Q: Which surface of the target, an AlpA family phage regulatory protein from Chromatiaceae, does this antibody Fv cover?

The target sequence is: MHTPATPRRYLRERALAEHLSVHRSTLRRWVARGLMPAPIRLGLRTVVWDAEEIEHWQAARAAAPRGQPE

The starting heavy and light chains are: VH: QVQLQESGPGLVKPSETLSLTCTVSGGSLSGAFQHWGWIRQPPGKGLEWIGSIFHSTLPIYNPSLKSRVTISVDTSKNQFSLKMNSMTAADTAVYYCARAEYFPYDEYTDEDSNEIDYWGQGTLVTVSS VL: QSALTQPPSVSGAPGQRVAISCTGSSANIEDIDVVHWYQQLPRTAPKLLIYGNSNRPSGVPDRFSGSQSGTSASLVITGLQPEDEADYFCQSEDESLDALVFGTGTKVTVL

In silico complex, binder last:
């Protein structure tokens, strides 16, 4: 009996911006400042984020005391 | 504003390795959304993409040249480099370094369009004994 | 290496219209659906002229326009000026090669 492999989940820039409720320019600014996980390039045209990395990052920030910046 | 400047030897002997460096000013080489590449132009002829490096760590090369090309980055000097092995007379060309920025050119796409928005001045490399 | 096909030269008098074709295939123009154009003045580096089929960067006059349909793209220069005398290159990607590809180049001569 073979169990199918769980596919790795990726988010493209537009989907990630919607997921976080921010403008795409905010994502780029956060990445540039090291405030969120960096994107992964899959080829000449395709830039993605690892969904599990984003989830871990969100969880860590949600657990932080309120009033702490980025 | 970003400026790119190629440096390296103008003359290379057949079978030897070309080594060129591009010095970047007015911008950071380590940016997550910029990528940096090499393009060459034989005298009187068209342009050929050699390869680009993404995120300072991921090179992608023209398949026709891949076996003899290496692109690398030195972030401490804000420089990236081209090495090309086994040079022949057919490799005589002006070599340009170049920059592209990740740009989904409208709000409905996530695809990088790979337009080249900054070019160096170019440096002529002649392969001759 | 695969190249996109352009006419080697076109010419026109000042004020006239010239058009430059860039012809490829399904793998490099039609399915990619994004073509860029570069102007290379004599003895200089290329400069981005049109990106994303039809968009002009700041500083590029509106007499330059681009379009793409099927396996071809076109650059049109209206109101041709002496300073437009240059080589023009299209650029796309090739899905099957996973590579950037350029056109063969077109010399525009202003008569």
């Amino acid at each position: 009996m073979h169990t199918p492999a769980t596919p790795r989940r990726y988010l493209r820039e537009r989907a990630l911006a919607e997921h976080l409720s921010v403008h795409r320019s905010t994502l780029r600014r956060w990445v540039a400042r090291g405030l969120m996980p960096a994107p992964i390039r899959l080829g000449l045209r395709t830039v993605v984020w690892d969904a599990e990395e984003i989830e871990h990052w969100q969880a860590a920030r949600a657990a932080a005391p309120r009033g702490q910046p980025e | 504003q970003v400026q790119l400047q190629e440096s390296g030897p103008g003359l290379v002997k057949p079978s030897e390795t070309l080594s060129l460096t591009c010095t970047v000013s007015g911008g950071s080489l380590s940016g997550a959304f910029q990528h940096w590449g090499w393009i060459r132009q034989p005298p009187g002829k068209g342009l050929e993409w050699i390869g680009s490096i993404f995120h300072s760590t991921l090179p992608i090369y023209n398949p026709s040249l891949k076996s003899r090309v290496t692109i690398s980055v030195d972030t401490s000097k804000n420089q990236f480099s081209l090495k090309m092995n086994s040079m022949t007379a057919a490799d005589t060309a002006v070599y340009y370094c170049a920059r592209a920025e990740y740009f989904p050119y409208d709000e409905y796409t996530d695809e990088d369009s790979n337009e080249i928005d900054y070019w160096g001045q170019g440096t002529l490399v002649t392969v001759s004994s | 290496q695969s190249a996109l096909t352009q006419p080697p030269s076109v010419s026109g008098a000042p004020g006239q219209r010239v058009a430059i074709s860039c012809t490829g295939s399904s793998a490099n123009i039609e399915d990619i659906d994004v073509v860029h154009w570069y102007q290379q003045l004599p003895r200089t580096a290329p400069k981005l002229l049109i990106y994303g089929n039809s968009n002009r960067p700041s500083g590029v006059p509106d007499r330059f326009s681009g379009s793409q349909s099927g396996t071809s793209a076109s650059l049109v220069i209206t109101g041709l000026q002496p300073e437009d005398e240059a080589d023009y290159f299209c650029q796309s990607e090739d899905e099957s090669l996973d590579a950037l590809v350029f056109g063969t180049g077109t010399k525009v001569t202003v008569l």

A: The site spans helices (E13, R14, R24, S25, R28, V31), strands (R41, L42, G43, V47) and loops (R12, H23, P39, L44, R45, W49), mixing arginines with hydrophobic side chains. Numbering runs sequentially along each chain, without an antibody scheme. All structures and binding effects here are a prediction model's presumably reasonable guesses, not measurements.

Q: What happens with two swaps in heavy CDR-H3, Y to L at position 102 and Y to S at position 108?

A: The starting design has no reliable pose, so neither tyrosine has known partners. Predicted binding is improved, making this mutant the running best. Heavy L102 hydrogen-bonds to target R28 through its backbone, and heavy S108 grazes R14. Smaller side chains may let the loop settle, though neither swap is isolated.

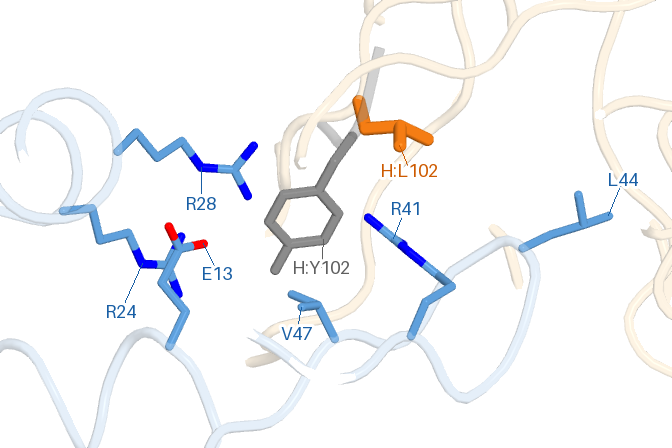
Heavy Y102L near target R24, R28 and V47, with the old side chain gray, the new one orange and target residues blue. Throughout, dashed lines are the polar contacts of just the one model drawn; the text goes by what most predictions agree on, which may be fewer bonds.

Q: And E to D at position 95 with A to W at position 99, both in light CDR-L3?

A: Light E95 has no consistent partner, and A99 just brushes target L44. The pair improves predicted binding and is kept. Light D95 forms a salt bridge with R45, while W99 still only brushes L44. The bridge is a plausible cause, but several heavy-chain contacts shift too, with F33 reaching target V47 and H35 reaching L44.

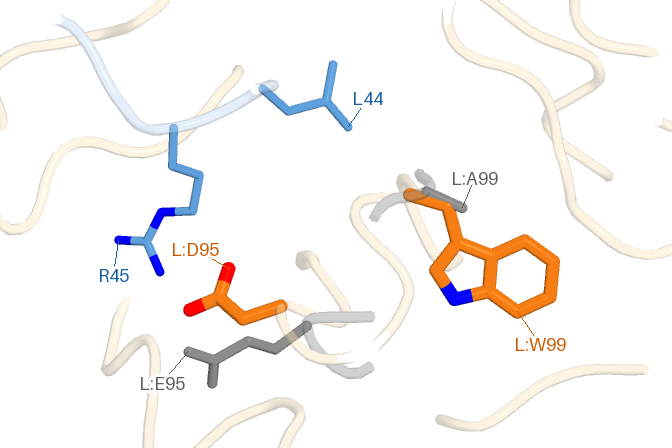
Light E95D and A99W with target L44 and R45.

Q: What about E to G at position 30, in light CDR-L1?

A: Light E30 makes no lasting contact. Predicted binding is essentially unchanged, so the running best stays. Glycine finds no partner either, suggesting this side chain matters little.

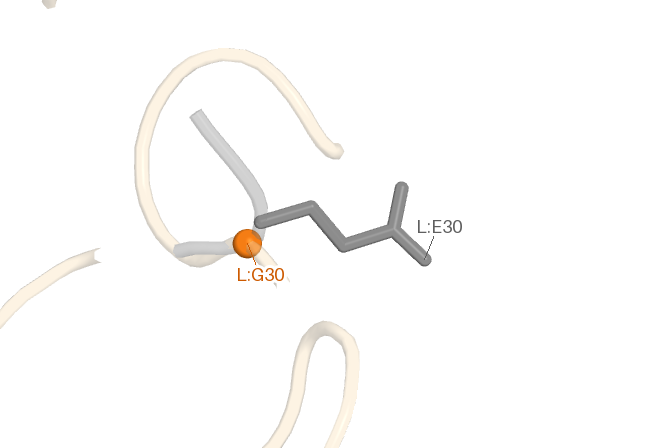
Light E30G, with no target residue close enough to draw.

Q: Suppose the heavy chain takes F to Y at position 33 and P to S at position 104, and the light chain W to A at position 99?

A: Heavy F33, in CDR-H1, lies against target R28, V31, P39, V47 and W49. Heavy P104, in CDR-H3, touches R28, and light W99 skims L44. Predicted binding is improved, and all three swaps carry forward. Heavy Y33 hydrogen-bonds to E13 while retaining R28, V31 and V47. Heavy S104 hydrogen-bonds to R24, which also gains a salt bridge from heavy D110. Light A99 skims L44 as before. The added polar contacts may help, but credit cannot be divided yet.

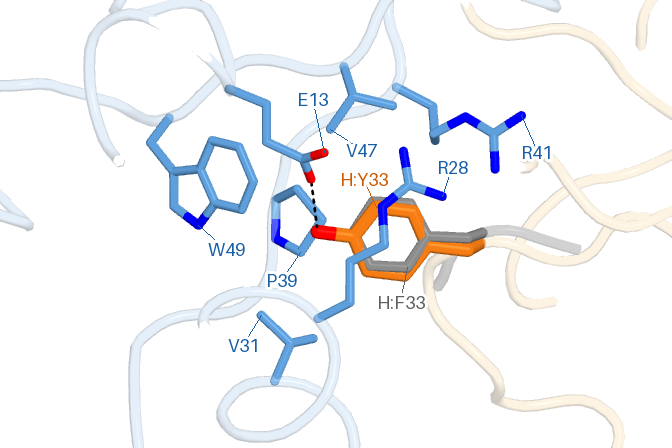
Heavy F33Y among target E13, R28, V31 and V47.

Q: How do heavy I to W at position 60 and D to N at position 110 fare?

A: Heavy I60, in CDR-H2, rests on target G43 and L44. Heavy D110, in CDR-H3, contacts R12 and R14 and forms that R24 bridge. Predicted binding is sharply reduced, and the mutant is dropped. No dependable pose remains, perhaps because tryptophan crowds L44, the bridge loses its charge, or both.

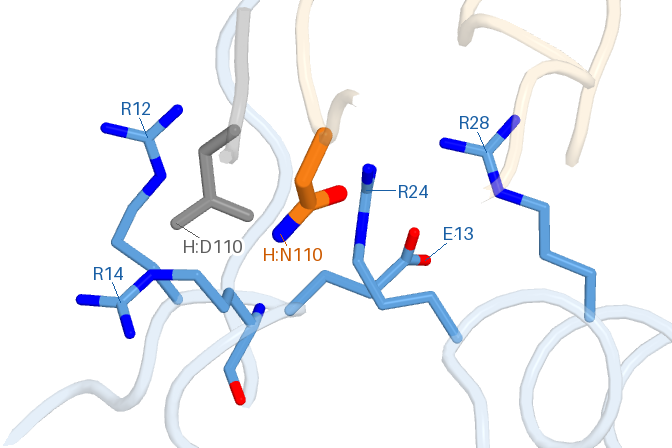
Heavy D110N overlaid on the earlier pose, near target R12, R14 and R24.

Q: What comes of heavy Y to L at position 33, heavy E to Q at position 107 and light D to F at position 98?

A: Heavy Y33 holds its E13 bond and its packing. Heavy E107 lies along target H23 and R24, bonding to the R24 backbone, and light D98 covers G43 and L44, bonding to the L44 backbone. The result is a large reduction in predicted binding, so none is kept. The model cannot place this mutant reliably. Losing a ring and two acids may be too much, but no single culprit emerges.

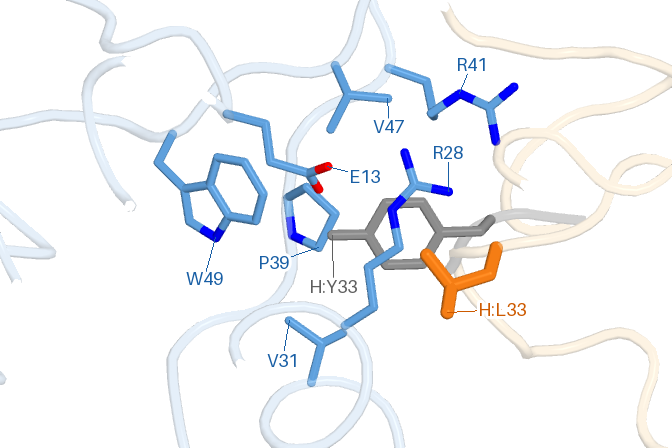
Heavy Y33L overlaid on the earlier pose, near target E13, R28 and V31.

Q: What does heavy S to P at position 104 do alone?

A: The serine hydrogen-bonds to target R24. With proline, predicted binding is reduced, so serine stays. Proline leans on R28 instead, and heavy D110 loses its R24 bridge. The rigid ring may hold the loop in a less suitable shape.

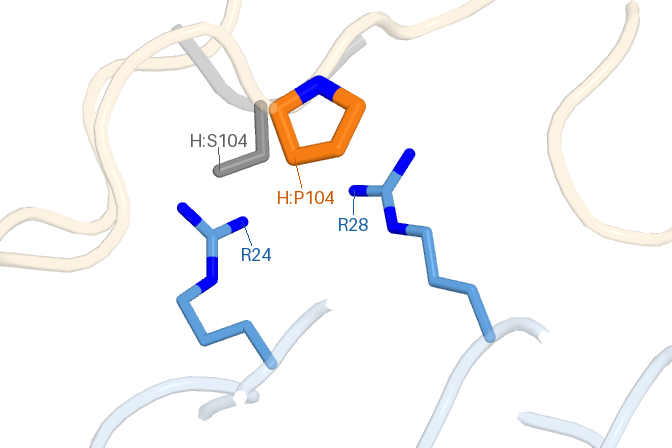
Heavy S104P with target R24 and R28.

Q: And heavy Y to W at position 33 with F to Y at position 54?

A: Heavy Y33 bonds to target E13 and touches R28, V31 and V47, while F54, in CDR-H2, covers R41, G43 and L44. Together the swaps reduce predicted binding and are discarded. Heavy W33 spreads farther and bonds to the R28 backbone but gives up the E13 bond, and Y54 retains only R41. Heavy D110 also approaches the like-charged E13. The larger side chains may disturb the fit, though either could be responsible.

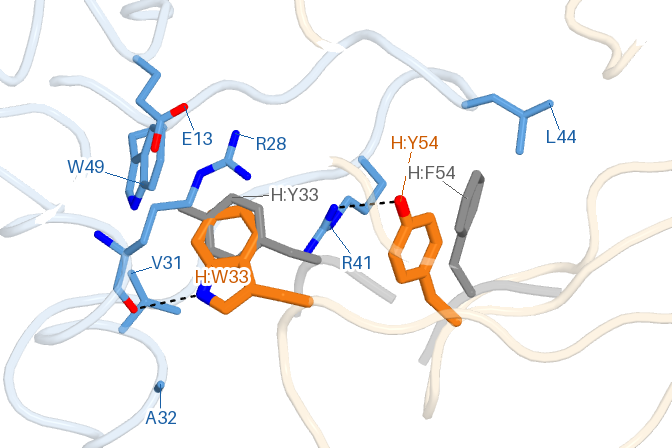
Heavy Y33W and F54Y near target E13, R28, R41 and L44.

Q: What about D to N at position 112, in heavy CDR-H3?

A: Heavy D112 forms salt bridges with target R24 and R28 and a backbone bond to R45, but sits near the negative E13. Predicted binding is reduced, and aspartate is retained. Asparagine offers both arginines only hydrogen bonds, and the heavy D110 bridge disappears too. Attraction to the arginines apparently outweighs repulsion from E13.

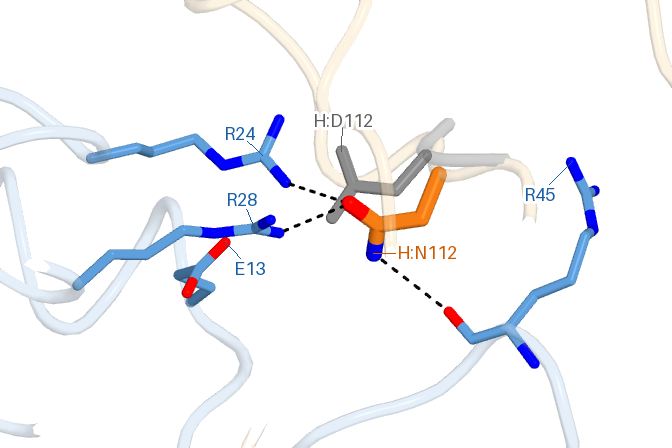
Heavy D112N with target E13, R24, R28 and R45.

Q: In the same loop, what follows from E to K at position 115?

A: Heavy E115 has no regular partner on the target. Predicted binding is improved, and this mutant becomes the running best. Lysine has no partner either, and heavy Y33 loses touch with target V47, so the contacts do not explain the gain.

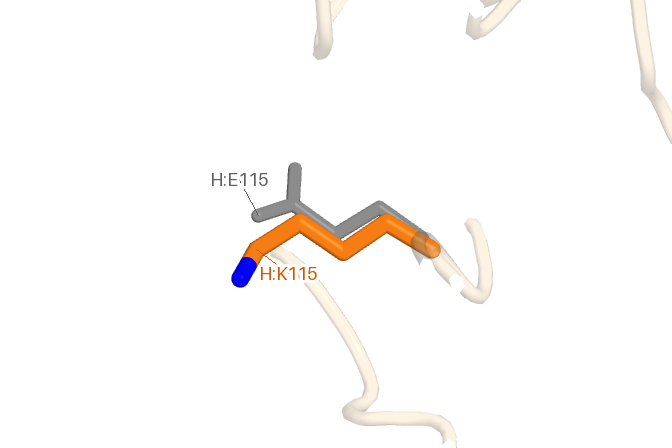
Heavy E115K, with no target residue within drawing range.

Q: And T to G at position 57, in heavy CDR-H2?

A: Heavy T57 does not consistently reach the target. The swap improves predicted binding and joins the running best. Glycine makes no contact itself, but heavy Y33 now nestles against target E13. Extra backbone freedom might help neighboring loops settle.

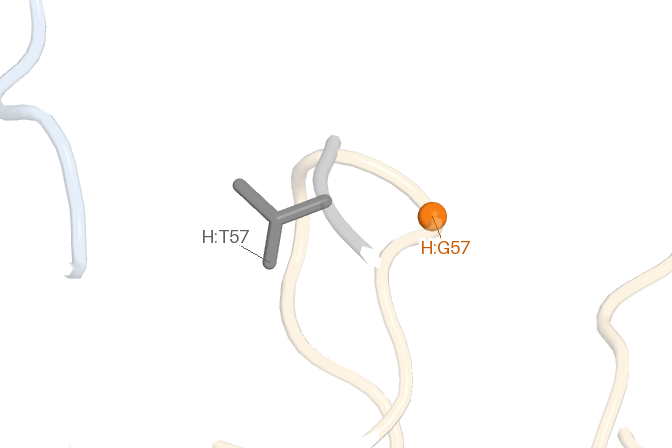
Heavy T57G with the old binder overlaid on the new pose, and no target residue close enough to draw.

Q: How does light E to Y at position 93 fare?

A: This CDR-L3 glutamate lies against target R45. Predicted binding is greatly reduced, so the running best stands. The mutant has no trustworthy pose, suggesting that a bulky neutral ring poorly replaces an acid beside this arginine.

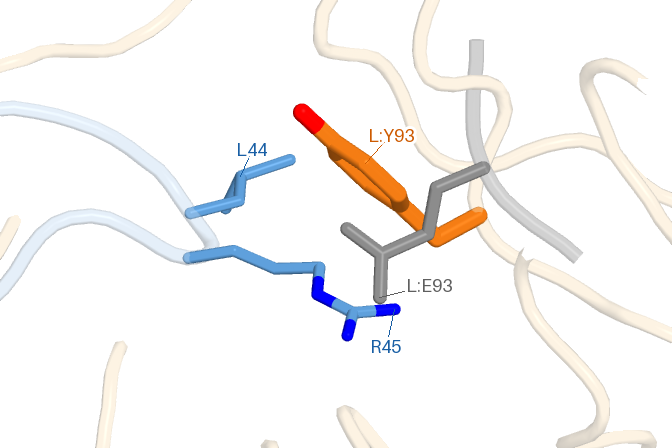
Light E93Y near target L44 and R45.

Q: What about heavy L to K at position 102?

A: The leucine's backbone bonds to target R28. Lysine leaves predicted binding much reduced and is not kept. It touches V47 instead, the backbone bond goes, and heavy D110 loses its R24 bridge. A positive charge among the target's arginines plausibly displaces the loop.

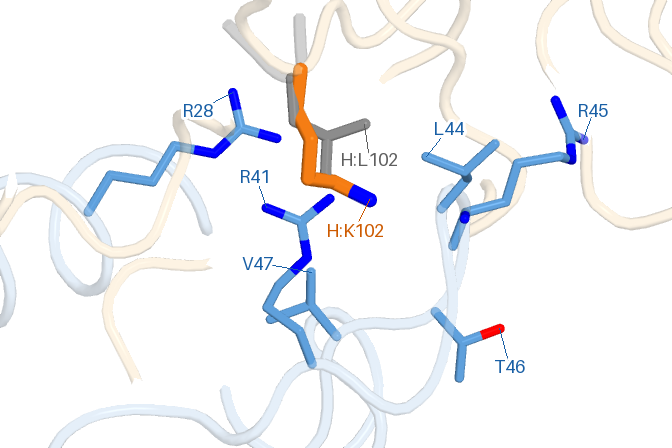
Heavy L102K near target R28, R41, R45 and V47.

Q: And heavy E to D at position 107?

A: The glutamate contacts target H23 and R24, including the R24 backbone. Predicted binding is about unchanged, and glutamate stays. Aspartate only grazes R14 and R24, but heavy S108 gains a backbone bond to R14, which may compensate.

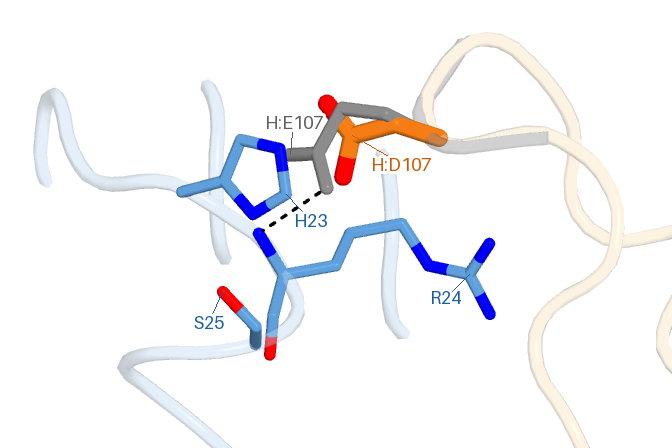
Heavy E107D with target H23, R24 and S25.

Q: What if heavy F to I at position 103 accompanies light E to Y at position 93?

A: Heavy F103, in CDR-H3, hardly reaches target R28, and light E93 adjoins R45. Predicted binding is heavily reduced, and both swaps are dropped. Heavy I103 sits against R28 and light Y93 against L44 and R45, while contacts shift elsewhere. Since the tyrosine is damaging alone, it is the likelier cause.

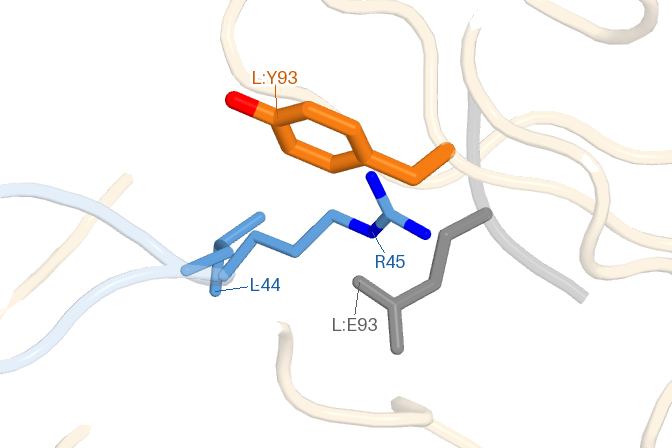
Light E93Y beside target L44 and R45.

Q: What does heavy S to A at position 104 do?

A: Serine supplies a hydrogen bond to target R24. Without it, predicted binding is practically unchanged, and the running best is retained. Alanine only lightly touches R24 and R28. The bond thus seems dispensable, and proline's penalty more likely reflects loop shape.

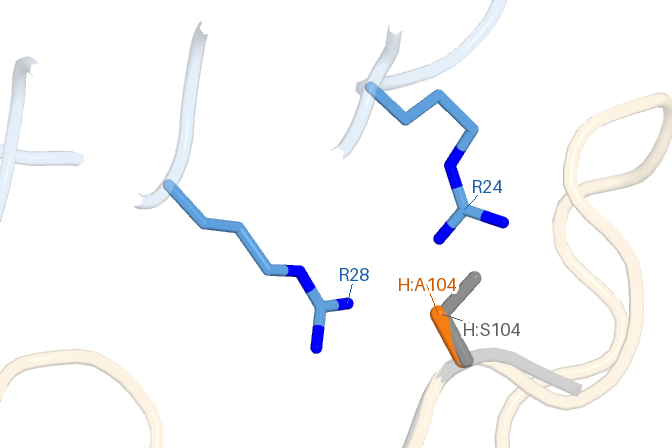
Heavy S104A with target R24 and R28.

Q: And heavy I to Q at position 60?

A: Isoleucine rests against target L44. Predicted binding comes out nearly unchanged, so isoleucine stays. Glutamine also reaches L44, suggesting that a medium-sized side chain can serve here even when polar.

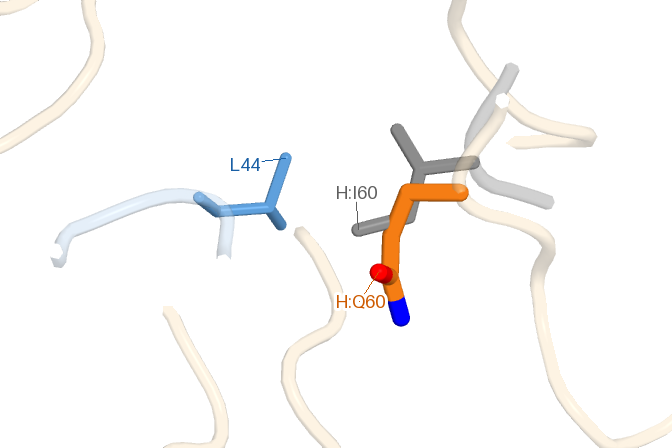
Heavy I60Q with target L44.

Q: Which design is best overall?

A: It is the mutant that adds heavy G57. It also carries heavy Y33, L102, S104, S108 and K115, and light D95. Its interface is confidently modelled, and predicted binding is greatly improved over the start.

Its sequences are: VH: QVQLQESGPGLVKPSETLSLTCTVSGGSLSGAYQHWGWIRQPPGKGLEWIGSIFHSGLPIYNPSLKSRVTISVDTSKNQFSLKMNSMTAADTAVYYCARAELFSYDESTDEDSNKIDYWGQGTLVTVSS VL: QSALTQPPSVSGAPGQRVAISCTGSSANIEDIDVVHWYQQLPRTAPKLLIYGNSNRPSGVPDRFSGSQSGTSASLVITGLQPEDEADYFCQSEDDSLDALVFGTGTKVTVL

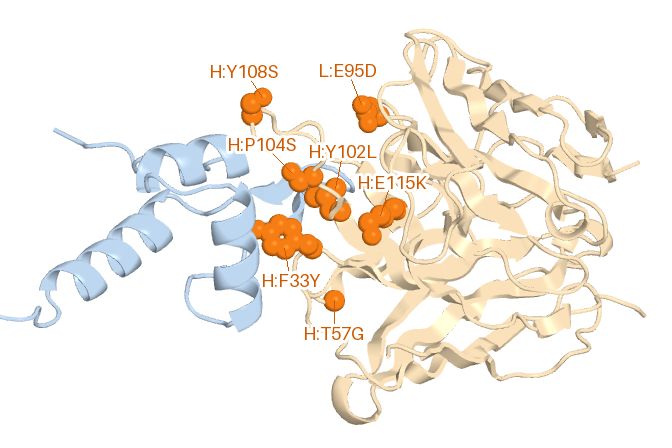
The final complex, target pale blue and binder pale orange, with side chains that differ from the start as orange spheres.

Q: What does this target want from a binder?

A: The predictions favor acids facing its arginines: heavy D112 at R24 and R28, heavy D110 at R24, and light E93 and D95 at R45. Single swaps support D112 and E93 most directly.

They also favor enclosing target L44 with heavy H35, W49, F54 and I60 and light D98 and L100. Tyrosine appears to suit heavy 33, where its ring meets R28 and V31 and its hydroxyl can reach E13. Heavy 102 works with uncharged leucine, 104 with serine or alanine, 107 with either acid, and 60 with isoleucine or glutamine. Heavy G57 and K115 help without lasting contacts.

The predictions argue against lysine at heavy 102, proline at heavy 104, asparagine at heavy 112 and tyrosine at light 93. Larger side chains at heavy 33, 54 and 60 are suspect too, though they appear only in combinations.